A tryptophan on a loop marks one side of this site on nitrogen regulatory protein P-II from Gammaproteobacteria. From there the surface runs across a β-strand to a helix bearing both aliphatic and charged side chains. All complexes here were modelled, so the structures and binding outcomes are predictions rather than measurements.

Target sequence: MDINKVTAIFDEFRLKEVVETLIRHGVKGFTLHPVRGRGYYFDSFNENHLIKHIQMEIYAKAEQAKEIAQLIVDAAHVNADSEGLVCIVPVNDLLWIHDKRSATDNDFQFHR

Starting minibinder, 70 residues: SEGLTLTVWEPGVDRVSEEELRRRLEELVERYAGTEEAPYAYAFAAQASNIKGDPEATEYFLELLRRAQS

Here is the predicted structure of the unmutated complex.
Amino acid sequence: MDINKVTAIFDEFRLKEVVETLIRHGVKGFTLHPVRGRGYYFDSFNENHLIKHIQMEIYAKAEQAKEIAQLIVDAAHVNADSEGLVCIVPVNDLLWIHDKRSATDNDFQFHR
Amino acid sequence: SEGLTLTVWEPGVDRVSEEELRRRLEELVERYAGTEEAPYAYAFAAQASNIKGDPEATEYFLELLRRAQS
Repeated sequence: MDINKVTAIFDEFRLKEVVETLIRHGVKGFTLHPVRGRGYYFDSFNENHLIKHIQMEIYAKAEQAKEIAQLIVDAAHVNADSEGLVCIVPVNDLLWIHDKRSATDNDFQFHR
Repeated sequence: SEGLTLTVWEPGVDRVSEEELRRRLEELVERYAGTEEAPYAYAFAAQASNIKGDPEATEYFLELLRRAQS
């Protein structure tokens, strides 16, 4: 089984939309943390040149990663000024610390 | 630190009973209620409930998230 990591960075105020769409499509598991960075329209947001975003990581089957990424883009997008990105990278191996085991197909869920 | 809230998906969620998970998640959201970190706690609780296969809890925490970001 091929695993990908989907990494998304988006406006913190879009969290509810992103989480709702991922849950609705059966995506299980993500890691969230706040990040700060400068975007295109930092002056429009005016606060000390750093804007609060969320970084989210999702591990998924490779064949589903692009569709999950597109769902995040659509959920996080508001208008042409929306900042952020979603990228997909291959994962050579994934091990669960709790179980001391390699991931298997049954660890990843997604439906359309 | 300011604005730092981590919500971590743990692969062990499926190994905790539904009742124990609900107790832990309710405690978590009460701890962060009314704080600027509350949406992160609500998102975590919703997803953990989703992983567990508890749709009633999932919707409850999603509603808390919606209200926090309205």

At the start, the binder's W9 and P11 lay against that tryptophan, the target's W96, while binder helices 3 and 4 covered the target helix around L15, V19 and I23. Each mutant was made from the best design so far, the parent, and its changes were kept only if it improved on that parent.

The mutant with R15D and L62V was predicted to bind worse. In the parent, R15 had rested on the target's H98 and formed a salt bridge with D99, while L62 touched the target's I23. The mutant could not be placed reliably, but an aspartate probably faced repulsion from D99, and valine may have been too short to reach I23.

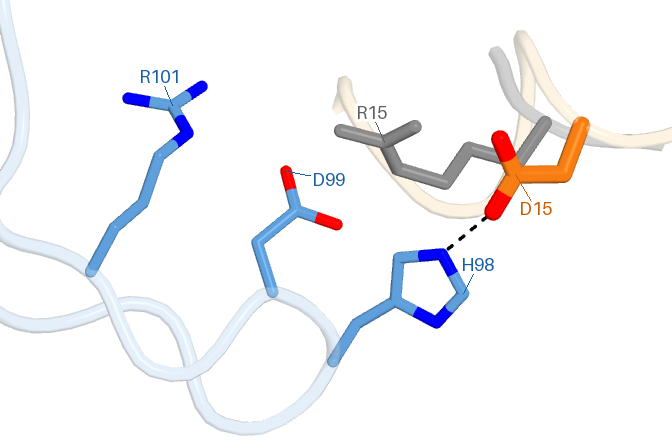
R15D near the target's H98, D99 and R101, with the old side chain gray, the new one orange and target residues blue. Dashes in these pictures mark polar contacts in a single prediction; only those that persist from model to model count as bonds in the text.

With L4I and L65F, computed binding went far down. The binder's L4 had only grazed the target's P34, whereas L65 in helix 4 had sat against the target's K16 and V19. No dependable complex emerged. A rigid ring may have fitted that helix surface poorly, though its effect cannot be separated from that of L4I.

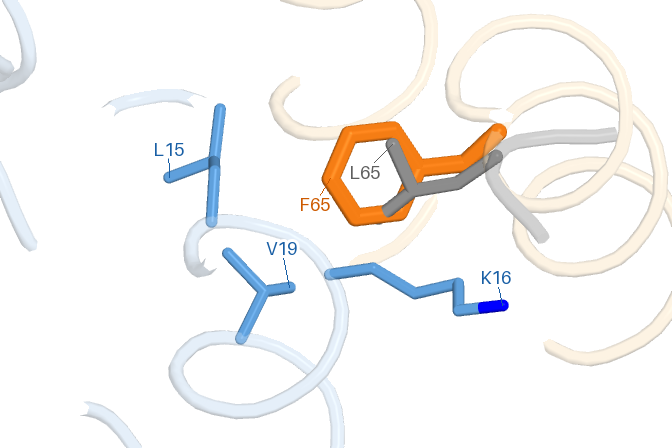
L65F beside the target's L15, K16 and V19.

T5S and E10K together had a positive predicted effect and were carried forward. Serine, like the threonine before it, only brushed the target's L32 and H33. In helix 1, E10 had lacked a steady partner, but K10 reached the target's D107. Replacing a negative charge with a positive one near an aspartate is a plausible explanation, although neither change was tested alone.

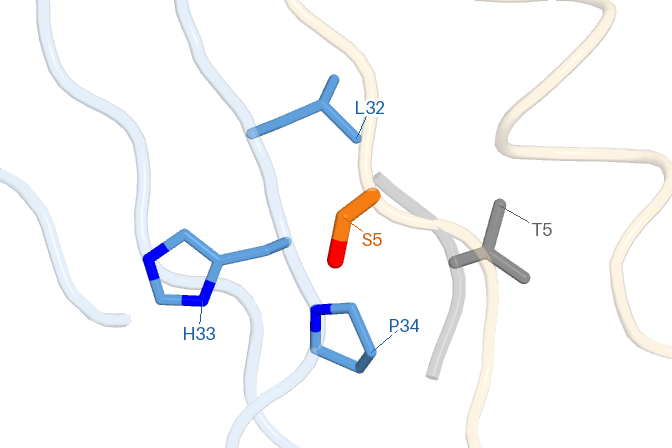
T5S beside the target's L32, H33 and P34.

The mutant carrying W9Q and G12A was predicted to bind better and became the parent. The binder's W9 had touched the target's G29, F30, Y59 and W96, and glutamine kept only W96. Meanwhile A12 met the target's H98, where glycine had made no lasting contact. Alanine adds a methyl group and generally steadies a helix, which may have outweighed the lost packing, or the large indole may simply have been an awkward fit.

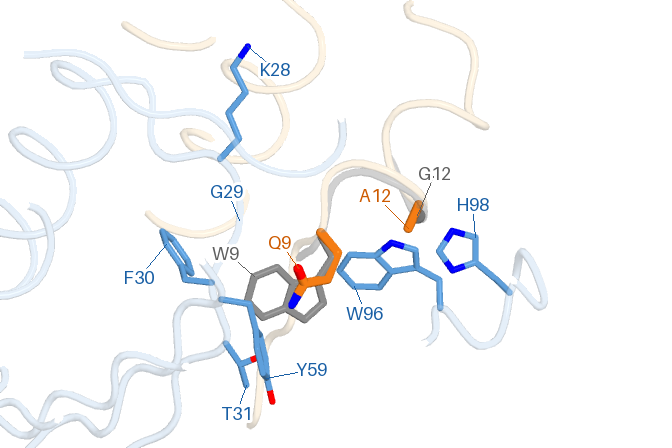
W9Q and G12A with the target's G29, F30, Y59, W96 and H98.

Computed binding went up with L6F and I51A, and both were kept. Position 6, in the binder's strand, retained its backbone hydrogen bond to the target's L32, and the new ring also packed against that leucine. A51 still touched the target's K28. Elsewhere, binder S5 and K10 gained contacts with the target's H33 and K28, respectively, and binder N50 hydrogen-bonded to the backbone of the target's V27. Packing was lost between binder Q47 and target G29, and between binder R66 and target E20. The ring and the smaller helix residue may together have let the binder settle more snugly.

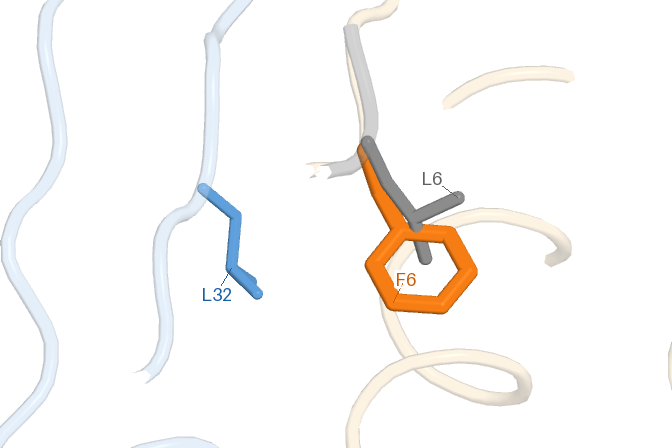
L6F next to the target's L32.

Combining F44I with A51R gave what was expected to be a far weaker binder. Both lay in helix 3, where F44 had skimmed the target's F30 and A51 had touched its K28. There was no trustworthy model of the complex. A long, positive arginine beside a lysine seems unfavorable, and a β-branched isoleucine could also have unsettled the helix.

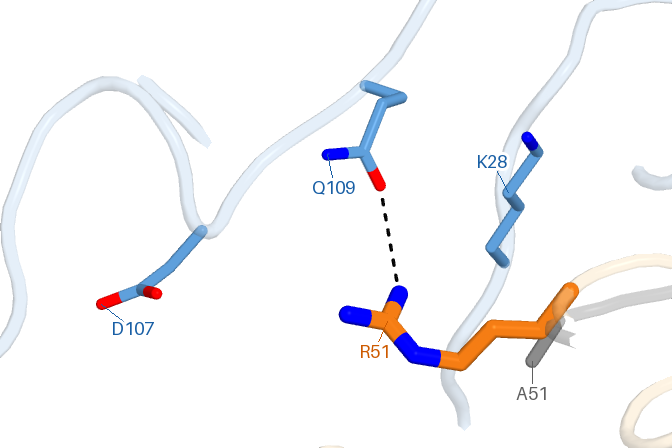
A51R with the target's K28, D107 and Q109.

The predicted effect of Q47F with T58Y was strongly negative. The binder's Q47 had hydrogen-bonded to the backbone of the target's V27 while touching K28 and F30. Phenylalanine spread further, onto the target's V19, L22 and I23 among others, but could not make that bond. Y58 stayed on the target's I23, while binder L62 lost it. The wider nonpolar contact apparently did not repay what was lost.

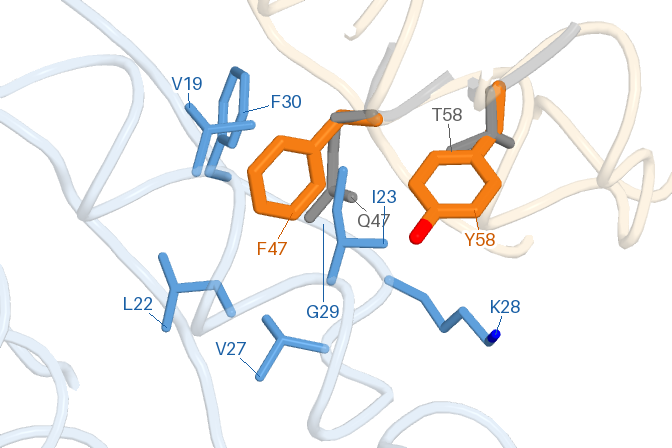
Q47F and T58Y among the target's V19, L22, I23, V27 and F30.

Pairing Q9W with Q47F also sent computed binding far down. The restored tryptophan touched the target's Y59 and W96 without regaining G29 or F30, and F47 again traded its hydrogen bond for broader packing. Seeing this with two different companion changes cast suspicion on Q47F, perhaps because covering a polar backbone group without giving it a partner is costly.

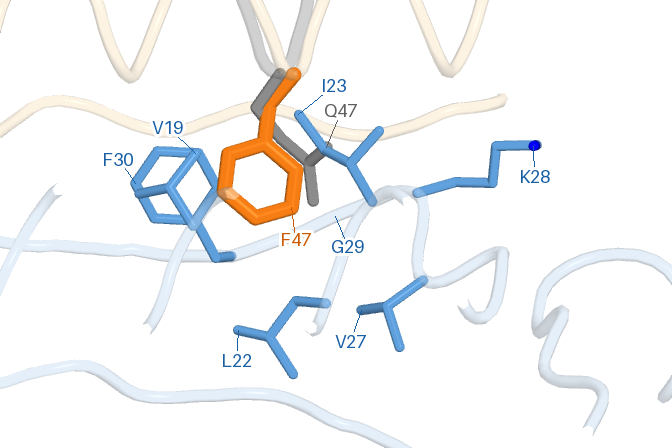
Q47F among the target's V19, L22, I23, V27 and F30.

The K10M and Q69E mutant was predicted to bind far worse. K10 had lain against the target's K28, and Q69, at the end of helix 4, had hydrogen-bonded to the backbone of the target's E12 and K16 and touched F13. The new contacts were uncertain. Glutamate, however, lacks glutamine's donor amide and would bring a negative charge near E12, while methionine gave up a possibly useful positive charge.

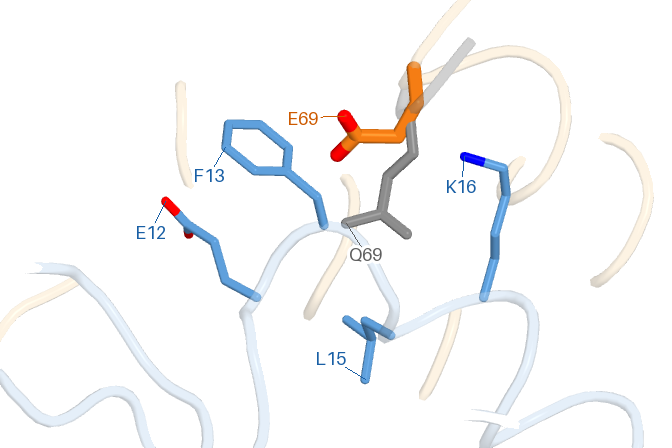
Q69E beside the target's E12, F13, L15 and K16.

F6N with A51Q had a large negative predicted effect. The parent's F6 had covered the target's L32, and its A51 had sat against the target's K28. The mutant found no convincing placement. A small polar asparagine probably made a poor substitute for the ring, and glutamine may have needed more room than position 51 offered.

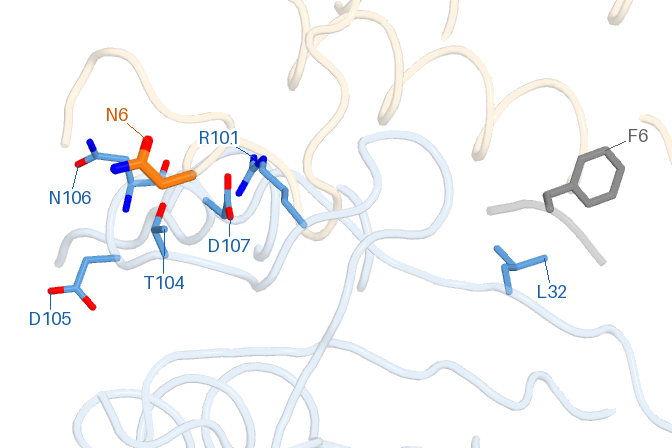
F6N, laid onto the parent's pose, with target residues including L32, R101 and D107.

Computed binding fell steeply with Y40G and L65P. The binder's Y40 had hydrogen-bonded to the target's E12 and nestled among L15, L32, P34 and I54, while L65 had touched the target's K16. Although the mutant's position was unresolved, either change could account for the result: glycine removed a well-connected side chain, and proline tends to break a helix.

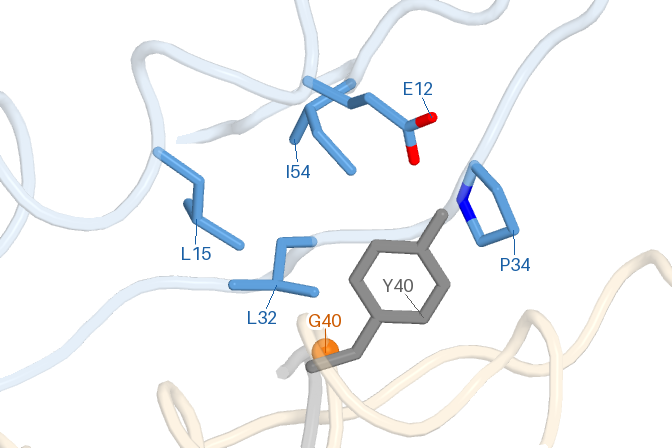
Y40G among the target's E12, L15, L32, P34 and I54.

The mutant with S5I and A51E was expected to be a much weaker binder. S5 had rested on the target's H33, whereas I5 only grazed T31, L32 and H33. E51 touched the target's K28 but formed no salt bridge. Binder K10 moved from the target's K28 to D107, and binder P11 gained the target's D99. Binder V8 lost its backbone hydrogen bond to the target's F30, and binder A43 came off the target's L15. This suggests that the larger residues shifted the binder and loosened the strand pairing.

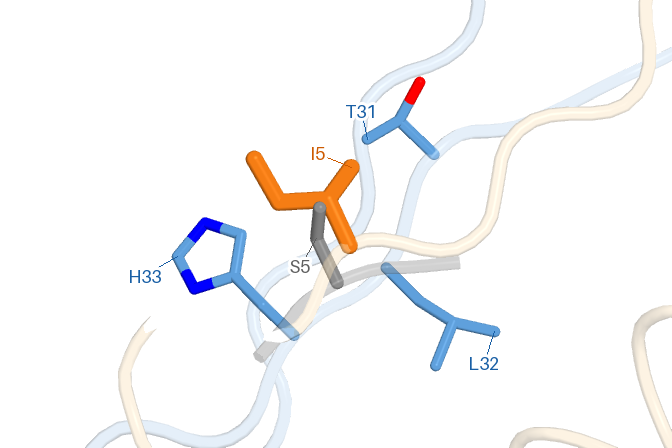
S5I beside the target's T31, L32 and H33.

With F6L and Q47M, the design was predicted to bind far worse. L6 kept the backbone bond to the target's L32 but lost the side-chain packing. M47 touched the target's V19, I23 and F30 and made no hydrogen bond to V27. Binder N50 gained a backbone hydrogen bond with the target's K28, while binder S5 left the target's H33. Again a nonpolar residue seemed a poor trade for Q47, though losing the ring may also have mattered.

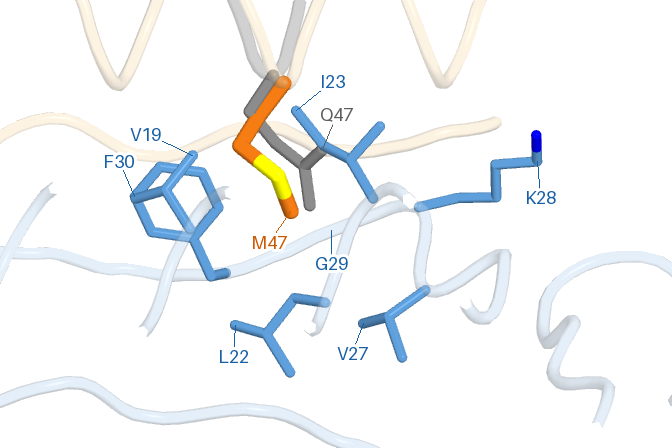
Q47M among the target's V19, I23, V27 and F30.

E36M and L65A brought computed binding far down. In the parent, the loop residue E36 had formed a salt bridge with the target's K52, and L65 had leaned on the target's K16. No reliable arrangement was found for the mutant. Methionine could not supply the charge, and alanine was probably too short to cover the lysine's aliphatic stem.

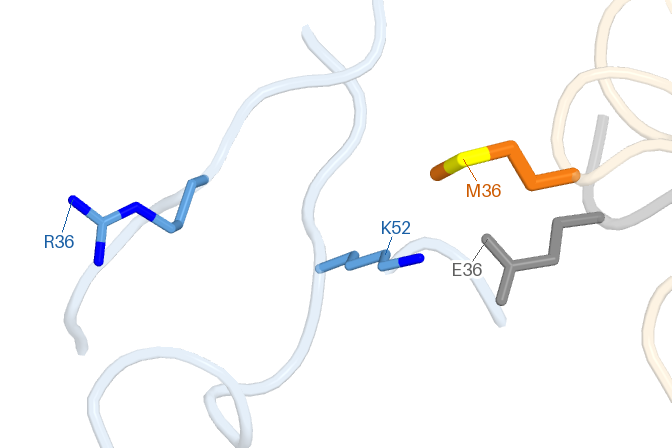
E36M near the target's R36 and K52.

For K10G with L65E, the predicted effect was strongly negative. The replaced residues had contacted the target's K28 and K16, respectively, and the mutant's contacts could not be established. Glutamate might look like a good partner for K16, but the leucine may have been valuable for its nonpolar surface. Glycine could also have loosened helix 1.

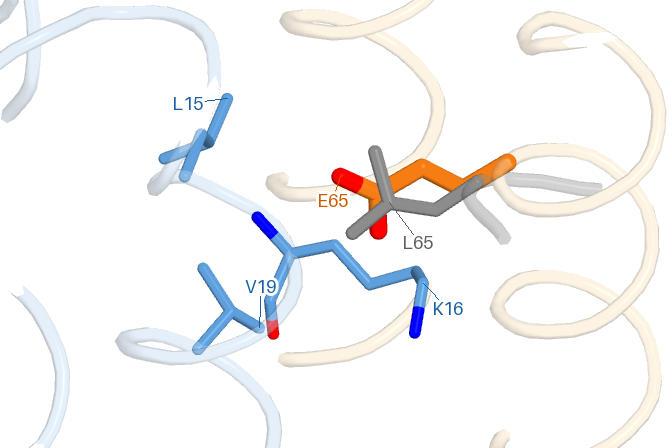
L65E beside the target's L15, K16 and V19.

The E2Q and N50L mutant was expected to be a far weaker binder. E2 had formed a salt bridge with the target's R36, and glutamine found no steady partner. L50 kept the target's I23 and added K28, but gave up asparagine's hydrogen bond to the V27 backbone. Binder Q69 gained a backbone hydrogen bond with the target's K16, apparently too little to offset the lost polar interactions.

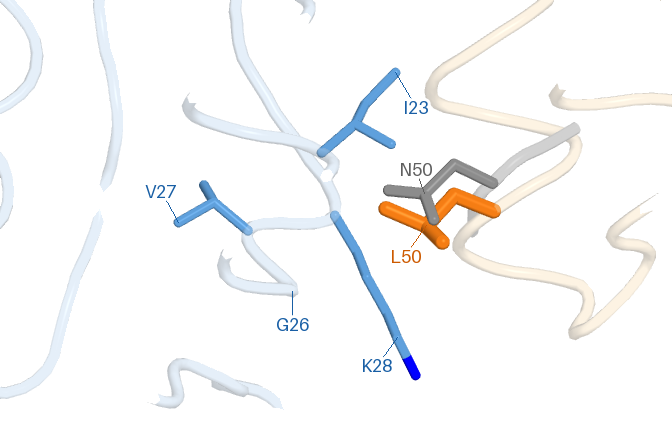
N50L with the target's I23, G26, V27 and K28.

Q9R together with F44L was predicted to bind much worse. Q9 had lain on the target's W96, while F44 had made only glancing contact with the target's F30. With no credible model of the mutant complex, these contacts do not explain the size of the drop.

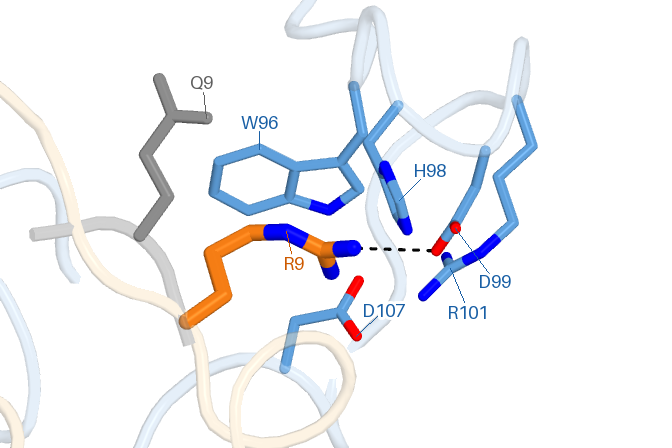
Q9R near the target's W96, H98, D99, R101 and D107.

Computed binding dropped sharply with R15W and F44L. Tryptophan still lay on the target's H98, but lacked arginine's hydrogen bond to it and the salt bridge to D99. L44 had no steady target contact, and binder S5, V8 and K10 lost their packing on the target's H33, G29 and K28, respectively. The missing charge pair is a likely contributor. F44 may also have supported the binder's own fold, since every mutant that replaced it fared badly.

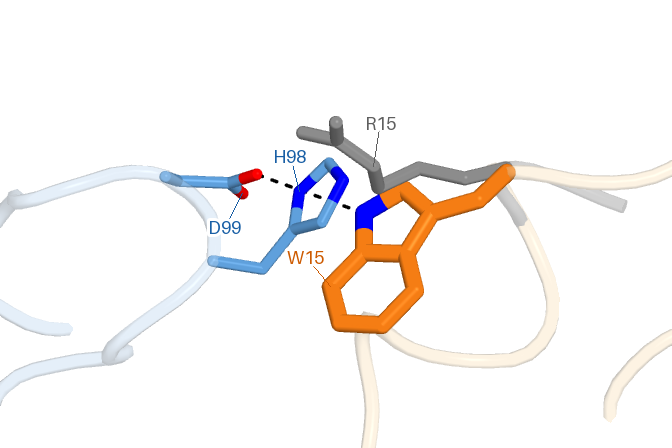
R15W beside the target's H98 and D99.

The best design overall carried T5S, L6F, W9Q, E10K, G12A and I51A. It was predicted to bind far better than the start, and its interface was modelled with confidence.

Final sequence: SEGLSFTVQKPAVDRVSEEELRRRLEELVERYAGTEEAPYAYAFAAQASNAKGDPEATEYFLELLRRAQS

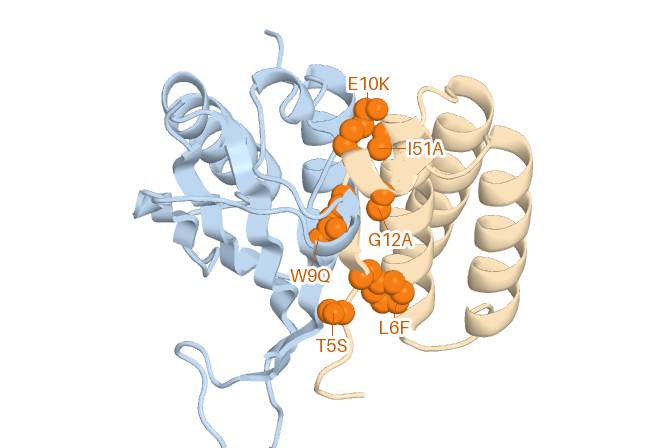
The final complex, with the target pale blue, the binder pale orange and side chains that differ from the start as orange spheres.

Because the changes came in pairs, preferences at single positions remain inferences. The predictions favored a binder strand whose F6 and V8 paired with the backbone of the target's L32 and F30, with an aromatic ring at position 6 covering L32. They favored modest side chains at binder positions 5, 9, 12 and 51, and lysine at 10. Along the target helix, they favored keeping the binder's Y40 and aliphatic L62 and L65, plus the amides Q47, N50 and Q69, which bonded to target backbone. Around the rim, binder E2, R15, E36 and R66 met opposite charges on the target's R36, D99, K52 and E20, respectively. They disfavored removing those charge pairs where that was tried, enlarging position 51, replacing F44, putting glycine or proline into the contacting helices, and exchanging a hydrogen-bonding amide for a hydrophobic side chain, even one that touched more of the target.